# Mutating an antibody Fv against a RelE/ParE family toxin

The starting design was an antibody Fv of 227 residues, directed at a bacterial toxin of the RelE/ParE family from a type II toxin-antitoxin system.

Target: MHKYTVRIADSVVKKLSKLPTDVENKIVISIESLIHNPRPHGCKKLKARDGYRVRVGDYRIIYQIIDNILTVLVLDIGHRKDIYQ

Starting design: VH: EVQLQQSGAELVKPGASVKLSCTASGFTLDIIFIHWVKQRPEQGLEWIGRIQIRIGVTKYDPKFQGKATITADTSSNAAYLQLSSLTSEDTAVYFCARQGSALDYWGQGTLVTVSS VL: DIVLTQSPASLAVSLGQRATISCRASESLESLDITFLHWYQQKPGQPPKLLIYRASNLKSGIPTRFSGSGSRTDFTLTINPVEADDVATYYCQQSSSDPNAFGGGTKLEIK

Computed backbone of the complex, before any changes:
């Protein structure tokens, strides 16, 4: 299995830093897992925008996969009711 | 081949300050959390605090507020621990450790000896 | 702040026997379907080494004679069978809240 580089948008890093420690840690664990599997069970392709989402508790991680350079771009996180669209 | 390389041992006088470094290499995720841990001779492990290197956000154990200052340099993937107003209570080995799911990578430790 | 209490402070075990080390937390370490309790081994002059993460997951490269169990507030590190290389101090650590915390440590000796 190829190993992906994961790049995280500045806005995502700032949002993570404001979360409770256990929530932040769980989301970072999920993001780190994308290094080894960018399309985990339960990921969904987005309808209205390019990319994918995965759920972590009440949060969703929005990301893109660029397979030809083995890169994942984490673009957004948010509470799942707020990130729809 | 993840590695954390720490700066060398320090012998310092009471009242001085010291700045220890921890340089991280070999990571594929661009969020890096570094924790600092104190161990006095023949004693257990004490958590000092942590930093997210990329944006410099820190958390401290209240016991180290005012004693320890954790900073980072994104360009060199380094974290620093500055200890101020040194006393004999600060004589210890100071470890840095990287956080994944747990503290899965540790530096070799830096001995700080505070002696008059 | 979460307090971790390890017991015993030290123990001596015959080679080939089972060692059991306890860690008790002042609050539940379970959150979001994750248990934020980890185990480390430290030999003199060396940094700690991760053995078990999230209560029961064996770190790659660690022998299967090490295992972790427990939930919520009560956790156990088991070494079975004990070998001479296992003489060390063992620490539990919580990462569910800040400040993080380590247990006081358990020294394992061969009798």
């Amino acid at each position: 299995m190829h190993k992906y580089t994961v790049r995280i948008a500045d806005s995502v890093v700032k949002k993570l830093s404001k979360l409770p420690t256990d929530v932040e840690n769980k989301i970072v664990i999920s993001i780190e897992s994308l290094i080894h599997n960018p399309r985990p069970h339960g990921c969904k392709k987005l309808k209205a925008r390019d990319g994918y989402r995965v759920r972590v508790g009440d949060y969703r991680i929005i990301y893109q996969i660029i397979d030809n350079i083995l890169t994942v771009l984490v673009l957004d996180i948010g509470h799942r009711k707020d990130i729809y669209q | 081949e993840v590695q954390l390389q720490q700066s060398g041992a320090e012998l310092v006088k009471p009242g001085a300050s010291v700045k220890l470094s921890c340089t991280a290499s070999g990571f594929t995720l661009d969020i890096i959390f570094i924790h600092w841990v104190k161990q006095r001779p023949e004693q257990g492990l004490e958590w000092i605090g942590r930093i997210q290197i990329r944006i410099g956000v820190t958390k401290y154990d209240p016991k180290f507020q005012g004693k320890a200052t954790i900073t980072a340099d994104t360009s060199s993937n380094a974290a620093y621990l500055q200890l101020s107003s040194l006393t004999s209570e600060d004589t210890a080995v100071y470890f840095c450790a990287r956080q994944g799911s747990a503290l899965d990578y540790w530096g070799q430790g830096t001995l700080v000896t505070v002696s008059s | 702040d979460i307090v971790l209490t390890q017991s015993p402070a030290s123990l001596a075990v015959s080679l080939g026997q089972r060692a059991t080390i306890s860690c008790r937390a002042s609050e539940s370490l379970e959150s979001l379907d994750i248990t934020f309790l980890h185990w480390y081994q430290q030999k003199p002059g060396q940094p700690p080494k991760l053995l078990i993460y999230r209560a029961s997951n064996l770190k790659s490269g660690i022998p299967t004679r090490f295992s972790g169990s427990g939930s919520r507030t009560d956790f156990t590190l088991t070494i079975n069978p004990v070998e001479a290389d296992d003489v060390a101090t063992y620490y539990c650590q919580q990462s569910s809240s800040d400040p993080n915390a380590f247990g006081g440590g358990t020294k394992l000796e061969i009798k």

All structures and binding effects here were computed, and none was measured. Numbering runs sequentially along each chain. Antibody residues are labelled heavy or light, and unlabelled residues belong to the target.

Heavy CDR-H1 lay along a target strand, pairing backbone to backbone with Val6. CDR-H2 reached Asp10, Val13 and Glu24, while CDR-H3 met Asn25 and Glu32. The light chain covered the helical stretch from Thr21 to Lys26. Each variant was built on the working design, the best so far, and compared with it.

## Heavy Arg54Lys + Ile55Val

In CDR-H2, heavy Arg54 formed a salt bridge with Asp10 and a hydrogen bond to the Ile8 backbone. Both it and heavy Ile55 packed against Val13.

Predicted affinity stayed about the same, and the starting design was retained. The lysine preserved both polar contacts, while the valine touched Val13 and Lys14. These conservative replacements apparently supplied much the same chemistry.

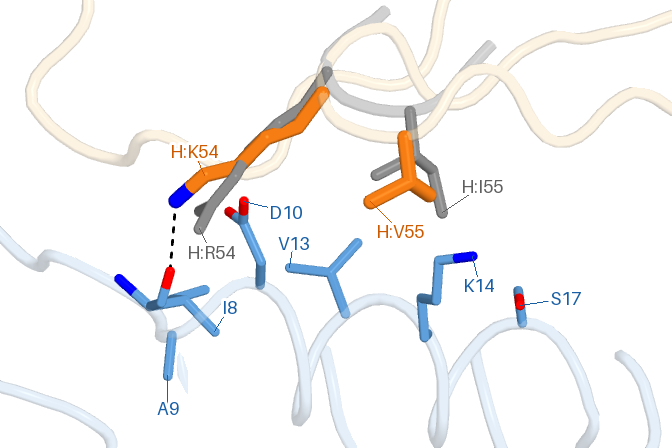
Heavy Arg54Lys + Ile55Val near Ile8, Asp10 and Val13, with old side chains in gray, new ones in orange and target residues in blue. In every panel, a dashed line is a polar contact in that particular model; the text follows the consensus of the predictions, so the two can differ.

## Heavy Thr28Pro + Asp30Asn + Gln52Ile

Heavy Thr28 and Asp30, in CDR-H1, made backbone hydrogen bonds with Val6, and the aspartate also formed a salt bridge with Arg7. Heavy Gln52, in CDR-H2, only grazed Val13.

Modelled binding was stronger, and this variant became the working design. The proline added packing against Ile35, and the isoleucine against Ser17. The asparagine gave up the salt bridge but kept the bonds to the Val6 and Ile8 backbones. Added packing may explain the gain, though no single mutation can be credited.

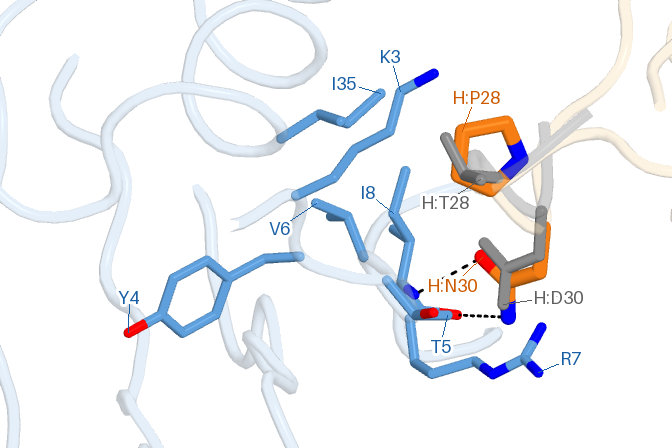
Heavy Thr28Pro and Asp30Asn beside Val6, Arg7, Ile8 and Ile35.

## Light Phe36Asn + Ser96Asn

Light Phe36, in CDR-L1, rested against Asp22 and Asn25. Light Ser96, in CDR-L3, shared a backbone hydrogen bond with Asp22.

With these mutations applied, predicted binding was reduced, and both were dropped. Neither asparagine did more than brush the target, and light Leu32 lost its packing on Asp22. A small amide probably could not replace the ring's broad surface, although the lost hydrogen bond may also have mattered.

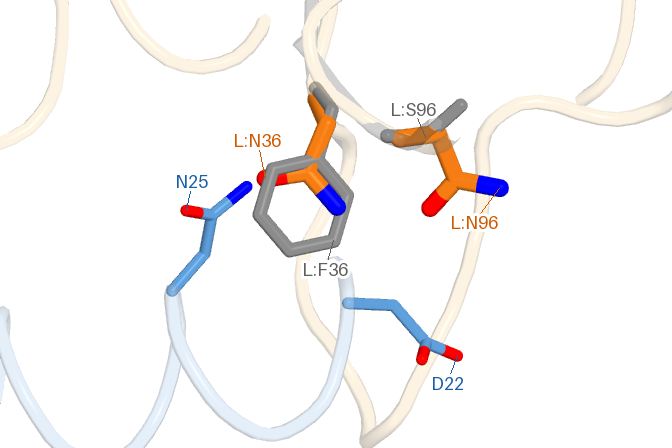
Light Phe36Asn + Ser96Asn near Asp22 and Asn25.

## Heavy Ile52Thr + Asp104Gly

Heavy Ile52 packed against Ser17, while heavy Asp104, in CDR-H3, sat close to the similarly charged Glu32.

The variant's computed affinity matched that of the working design, which was kept. The threonine lost the Ser17 contact, heavy Phe33 stopped packing on Glu24, and the glycine made no lasting contact. Relief of charge repulsion may have offset the lost packing, or neither mattered much.

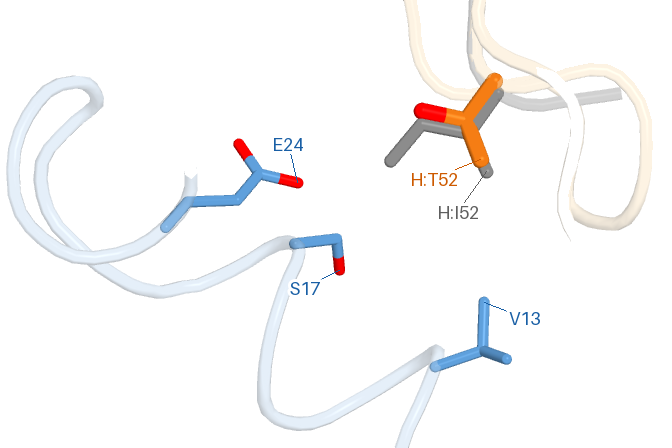
Heavy Ile52Thr near Val13, Ser17 and Glu24.

## Heavy Arg50Asn + Arg54Trp + Ile55Val

In CDR-H2, heavy Arg50 and Arg54 formed salt bridges with Glu24 and Asp10, respectively. Heavy Ile55 lay against Val13.

Binding was predicted to decrease sharply, and the variant was discarded. The asparagine lost touch with the target, though heavy Lys59 took over the pairing with Glu24. The valine still met Val13. The tryptophan merely skimmed Val13 and bonded with neither Asp10 nor Ile8, making the loss of that positive charge a likely cause.

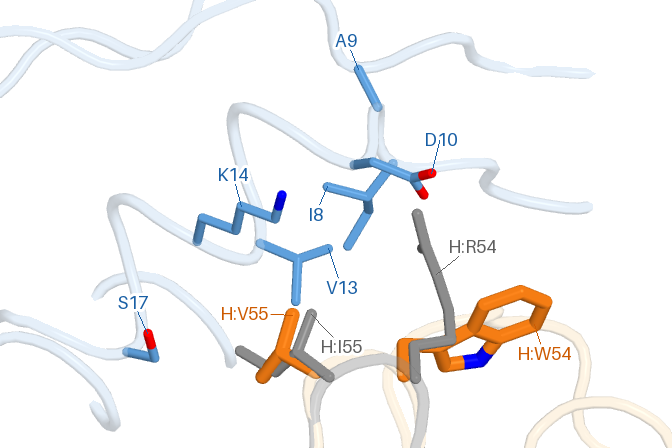
Heavy Arg54Trp + Ile55Val near Ile8, Asp10 and Val13.

## Light Ser95His

Light Ser95, in CDR-L3, hydrogen-bonded to Asn25 through its backbone.

Predicted affinity was essentially unchanged, so the serine stayed. The histidine kept the bond, as a backbone contact allows, and added packing on Asn25. Small changes elsewhere, including loss of the bond between light Ser96 and Asp22, may have cancelled any benefit.

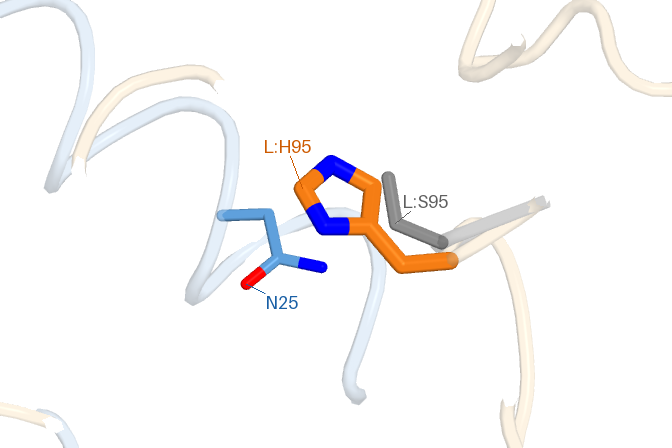
Light Ser95His beside Asn25.

## Heavy Val57Pro + Arg98Tyr

Heavy Val57, in CDR-H2, touched Ser17. Heavy Arg98, in CDR-H3, formed a salt bridge with Glu32.

Modelled binding was weaker than for the working design, and neither mutation was kept. The proline still touched Ser17, but the tyrosine found no steady partner. Heavy Pro28 and Asn30 also lost their backbone bonds with Val6, suggesting that the salt bridge may have helped hold neighbouring CDR-H1 in position.

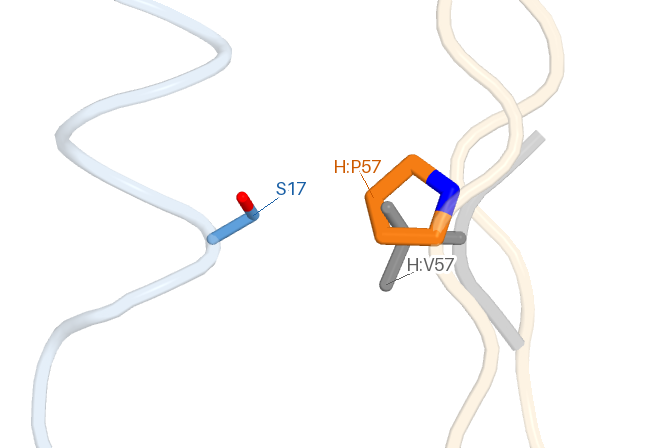
Heavy Val57Pro beside Ser17.

## Light Asp33Thr + Phe36Leu

In CDR-L1, light Asp33 made only marginal contact with Lys26, while light Phe36 covered Asp22 and Asn25.

With this pair in place, predicted binding was reduced, and the working design stood. The threonine gained a hydrogen bond to Lys26, but the leucine reached only Asn25. Light Leu32 and Ser96 again lost their contacts with Asp22. Two different replacements of the ring had now uncovered that residue, hinting that hydrophobicity alone was insufficient.

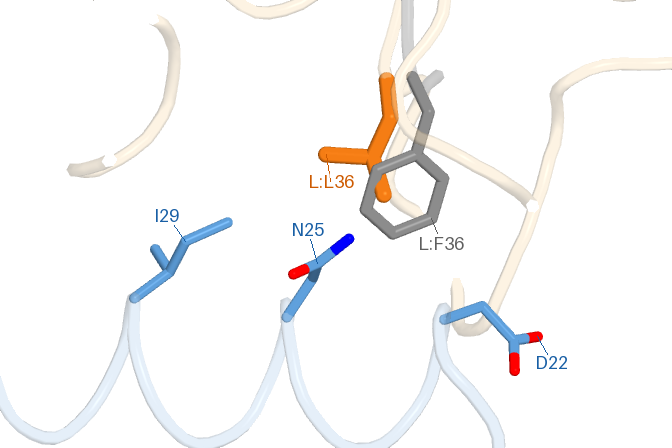
Light Phe36Leu near Asp22, Asn25 and Ile29.

## Heavy Ile31Leu

Heavy Ile31, in CDR-H1, packed against the target's Ile8 and Val13.

Computed affinity was higher, and this variant became the working design. The leucine kept both contacts and also reached Leu16. Because it branches farther from the backbone than isoleucine, it probably fitted deeper into this hydrophobic patch. Elsewhere, heavy Leu29 met the target's Ile31, and heavy Lys59 engaged Thr21 and Glu24.

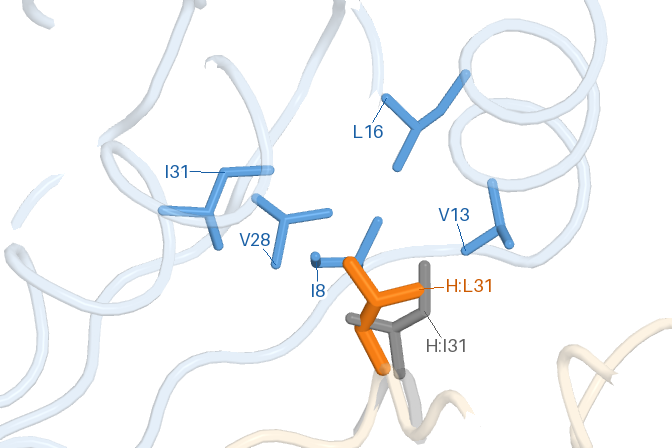
Heavy Ile31Leu among the target's Ile8, Val13, Leu16, Val28 and Ile31.

## Heavy Arg54His + Ile55His

Heavy Arg54 bonded with Asp10 and the Ile8 backbone. Heavy Ile55 now packed against Asp10, Val13 and Lys14.

Binding was expected to decrease, and the pair was set aside. Heavy His54 offered Asp10 a hydrogen bond in place of the salt bridge and missed Ile8, while heavy His55 retained Val13 and Lys14. Histidine is mostly uncharged at neutral pH, so the result fitted a preference for positive charge opposite Asp10.

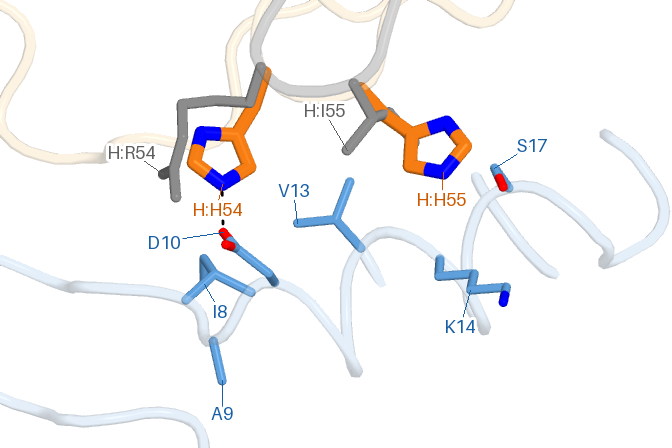
Heavy Arg54His + Ile55His near Asp10, Val13 and Lys14.

## Heavy Arg50Asn + light Leu32Asp

Heavy Arg50 paired with Glu24. Light Leu32, in CDR-L1, packed against Asp22, Val23 and Lys26, with a backbone hydrogen bond to the last.

Predicted affinity held level, and neither mutation was carried forward. The asparagine again made no steady contact, but the aspartate formed a salt bridge with Lys26, which light Ser31 and Phe36 also engaged. Heavy Lys59 still paired with Glu24, perhaps making the arginine dispensable. This pointed further toward heavy Arg54Trp as the cause of the earlier sharp decline.

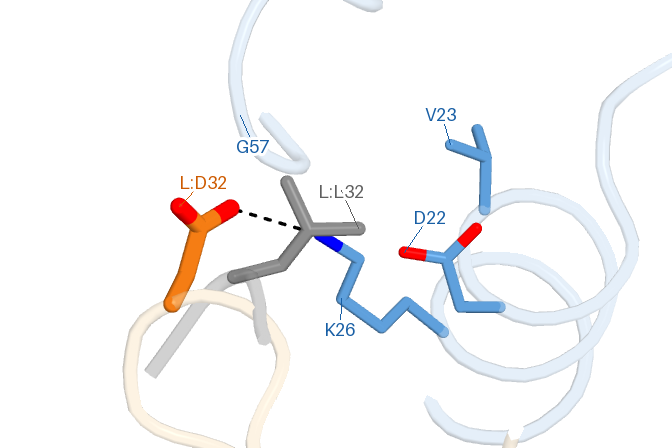
Light Leu32Asp near Asp22, Val23 and Lys26.

## Heavy Leu29Thr + light Leu32Gly

Heavy Leu29, in CDR-H1, packed against the target's Val6, Ile8, Ile31 and Glu32. Light Leu32 lay over Asp22, Val23 and Lys26.

Modelled binding was stronger, and this variant became the working design. Both new residues made only faint contact, and heavy Arg54 lost its bond to Ile8, so the contacts did not readily explain the gain. Smaller side chains may have let neighbours settle: heavy Leu31 reached the target's Ile31, and light Ser31 gained hydrogen bonds to Lys26.

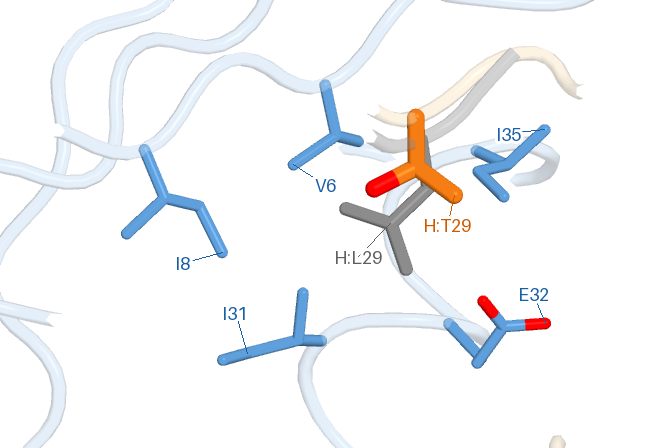
Heavy Leu29Thr near the target's Val6, Ile8, Ile31, Glu32 and Ile35.

## Heavy Pro28Gln

Heavy Pro28 touched Lys3 and Ile35 and shared a backbone hydrogen bond with Val6.

With this mutation applied, predicted binding was maintained, and the proline stayed. The glutamine reproduced all these contacts, suggesting that the proline ring itself was not essential.

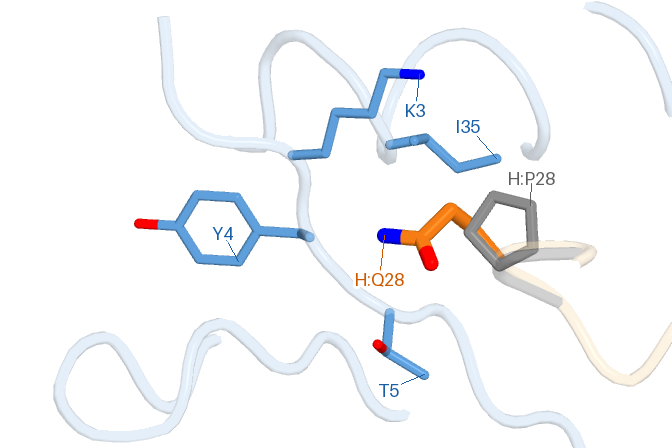
Heavy Pro28Gln near Lys3, Thr5 and Ile35.

## Light Asp98Tyr

Light Asp98, in CDR-L3, packed against Thr21 and hydrogen-bonded to it.

Computed affinity was about the same, so the aspartate was retained. The tyrosine still packed on Thr21 but bonded to Glu24, while heavy Lys59 lost its contacts with both. One set of polar interactions seemed to have been traded for another.

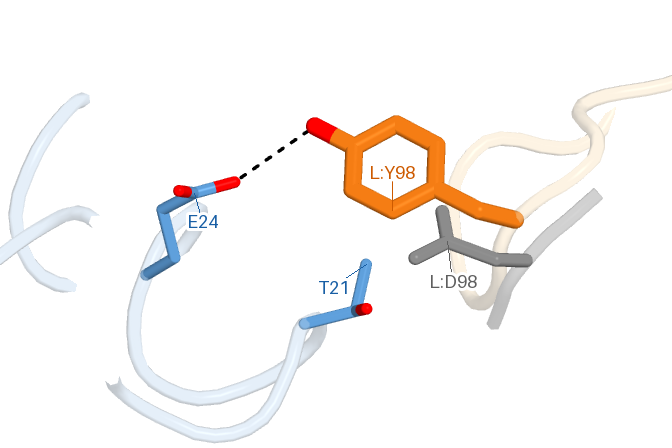
Light Asp98Tyr beside Thr21 and Glu24.

## Heavy Asn30Val + Ile55Val + light Ser31Thr

Heavy Asn30 bonded to the Val6 and Ile8 backbones and packed on Arg7. Heavy Ile55 touched Asp10, Val13 and Lys14. Light Ser31, in CDR-L1, hydrogen-bonded to Asp22 and Lys26.

Binding was predicted to fall steeply, and the variant was rejected. Heavy Val30 lost both bonds along the strand, light Thr31 lost those to Lys26, and heavy Val55 let go of Asp10. Since heavy Ile55Val had been tolerated earlier, the missing hydrogen bonds were the likelier cause, though the mutations were not separated.

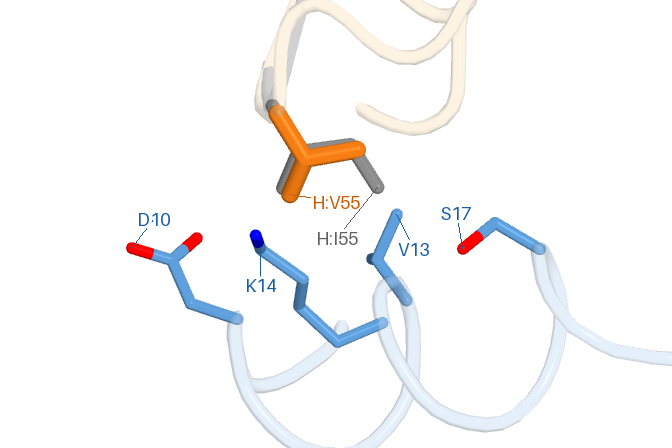
Heavy Ile55Val near Asp10, Val13, Lys14 and Ser17.

## The final design

The best design carried heavy Thr28Pro + Leu29Thr + Asp30Asn + Ile31Leu + Gln52Ile + light Leu32Gly. Its predicted binding was far stronger than at the start, and its interface was modelled with confidence.

Final design: VH: EVQLQQSGAELVKPGASVKLSCTASGFPTNLIFIHWVKQRPEQGLEWIGRIIIRIGVTKYDPKFQGKATITADTSSNAAYLQLSSLTSEDTAVYFCARQGSALDYWGQGTLVTVSS VL: DIVLTQSPASLAVSLGQRATISCRASESLESGDITFLHWYQQKPGQPPKLLIYRASNLKSGIPTRFSGSGSRTDFTLTINPVEADDVATYYCQQSSSDPNAFGGGTKLEIK

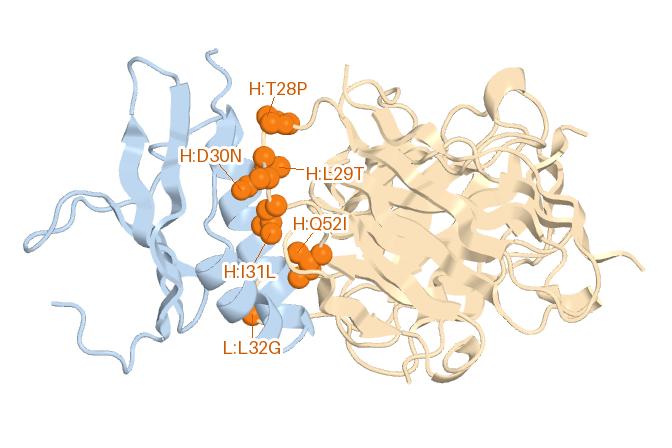
The final complex, with the target in pale blue, the binder in pale orange and side chains that differ from the start as orange spheres.

## What this target wants from a binder

The predictions favored backbone pairing between CDR-H1 and Val6, with asparagine or aspartate at heavy 30 bonding to the Ile8 backbone. They favored leucine at heavy 31, against the target's Ile8, Val13, Leu16 and Ile31. This was the only gain traced to a single mutation.

Across the helices, they favored arginine or lysine at heavy 54 opposite Asp10, arginine at heavy 98 opposite Glu32, and an aliphatic residue at heavy 55. On the light chain, they favored phenylalanine at 36 over Asp22 and Asn25, and serine at 31 bonding to Asp22 and Lys26. These preferences were inferred from combined mutations.

Heavy 28, light 95 and light 98 tolerated the replacements tried, and small residues at heavy 29 and light 32 were favored as a pair. The predictions argued against removing the charges facing Asp10 and Glu32, replacing the light Phe36 ring with smaller side chains, or disturbing the hydrogen bonds along the target strand.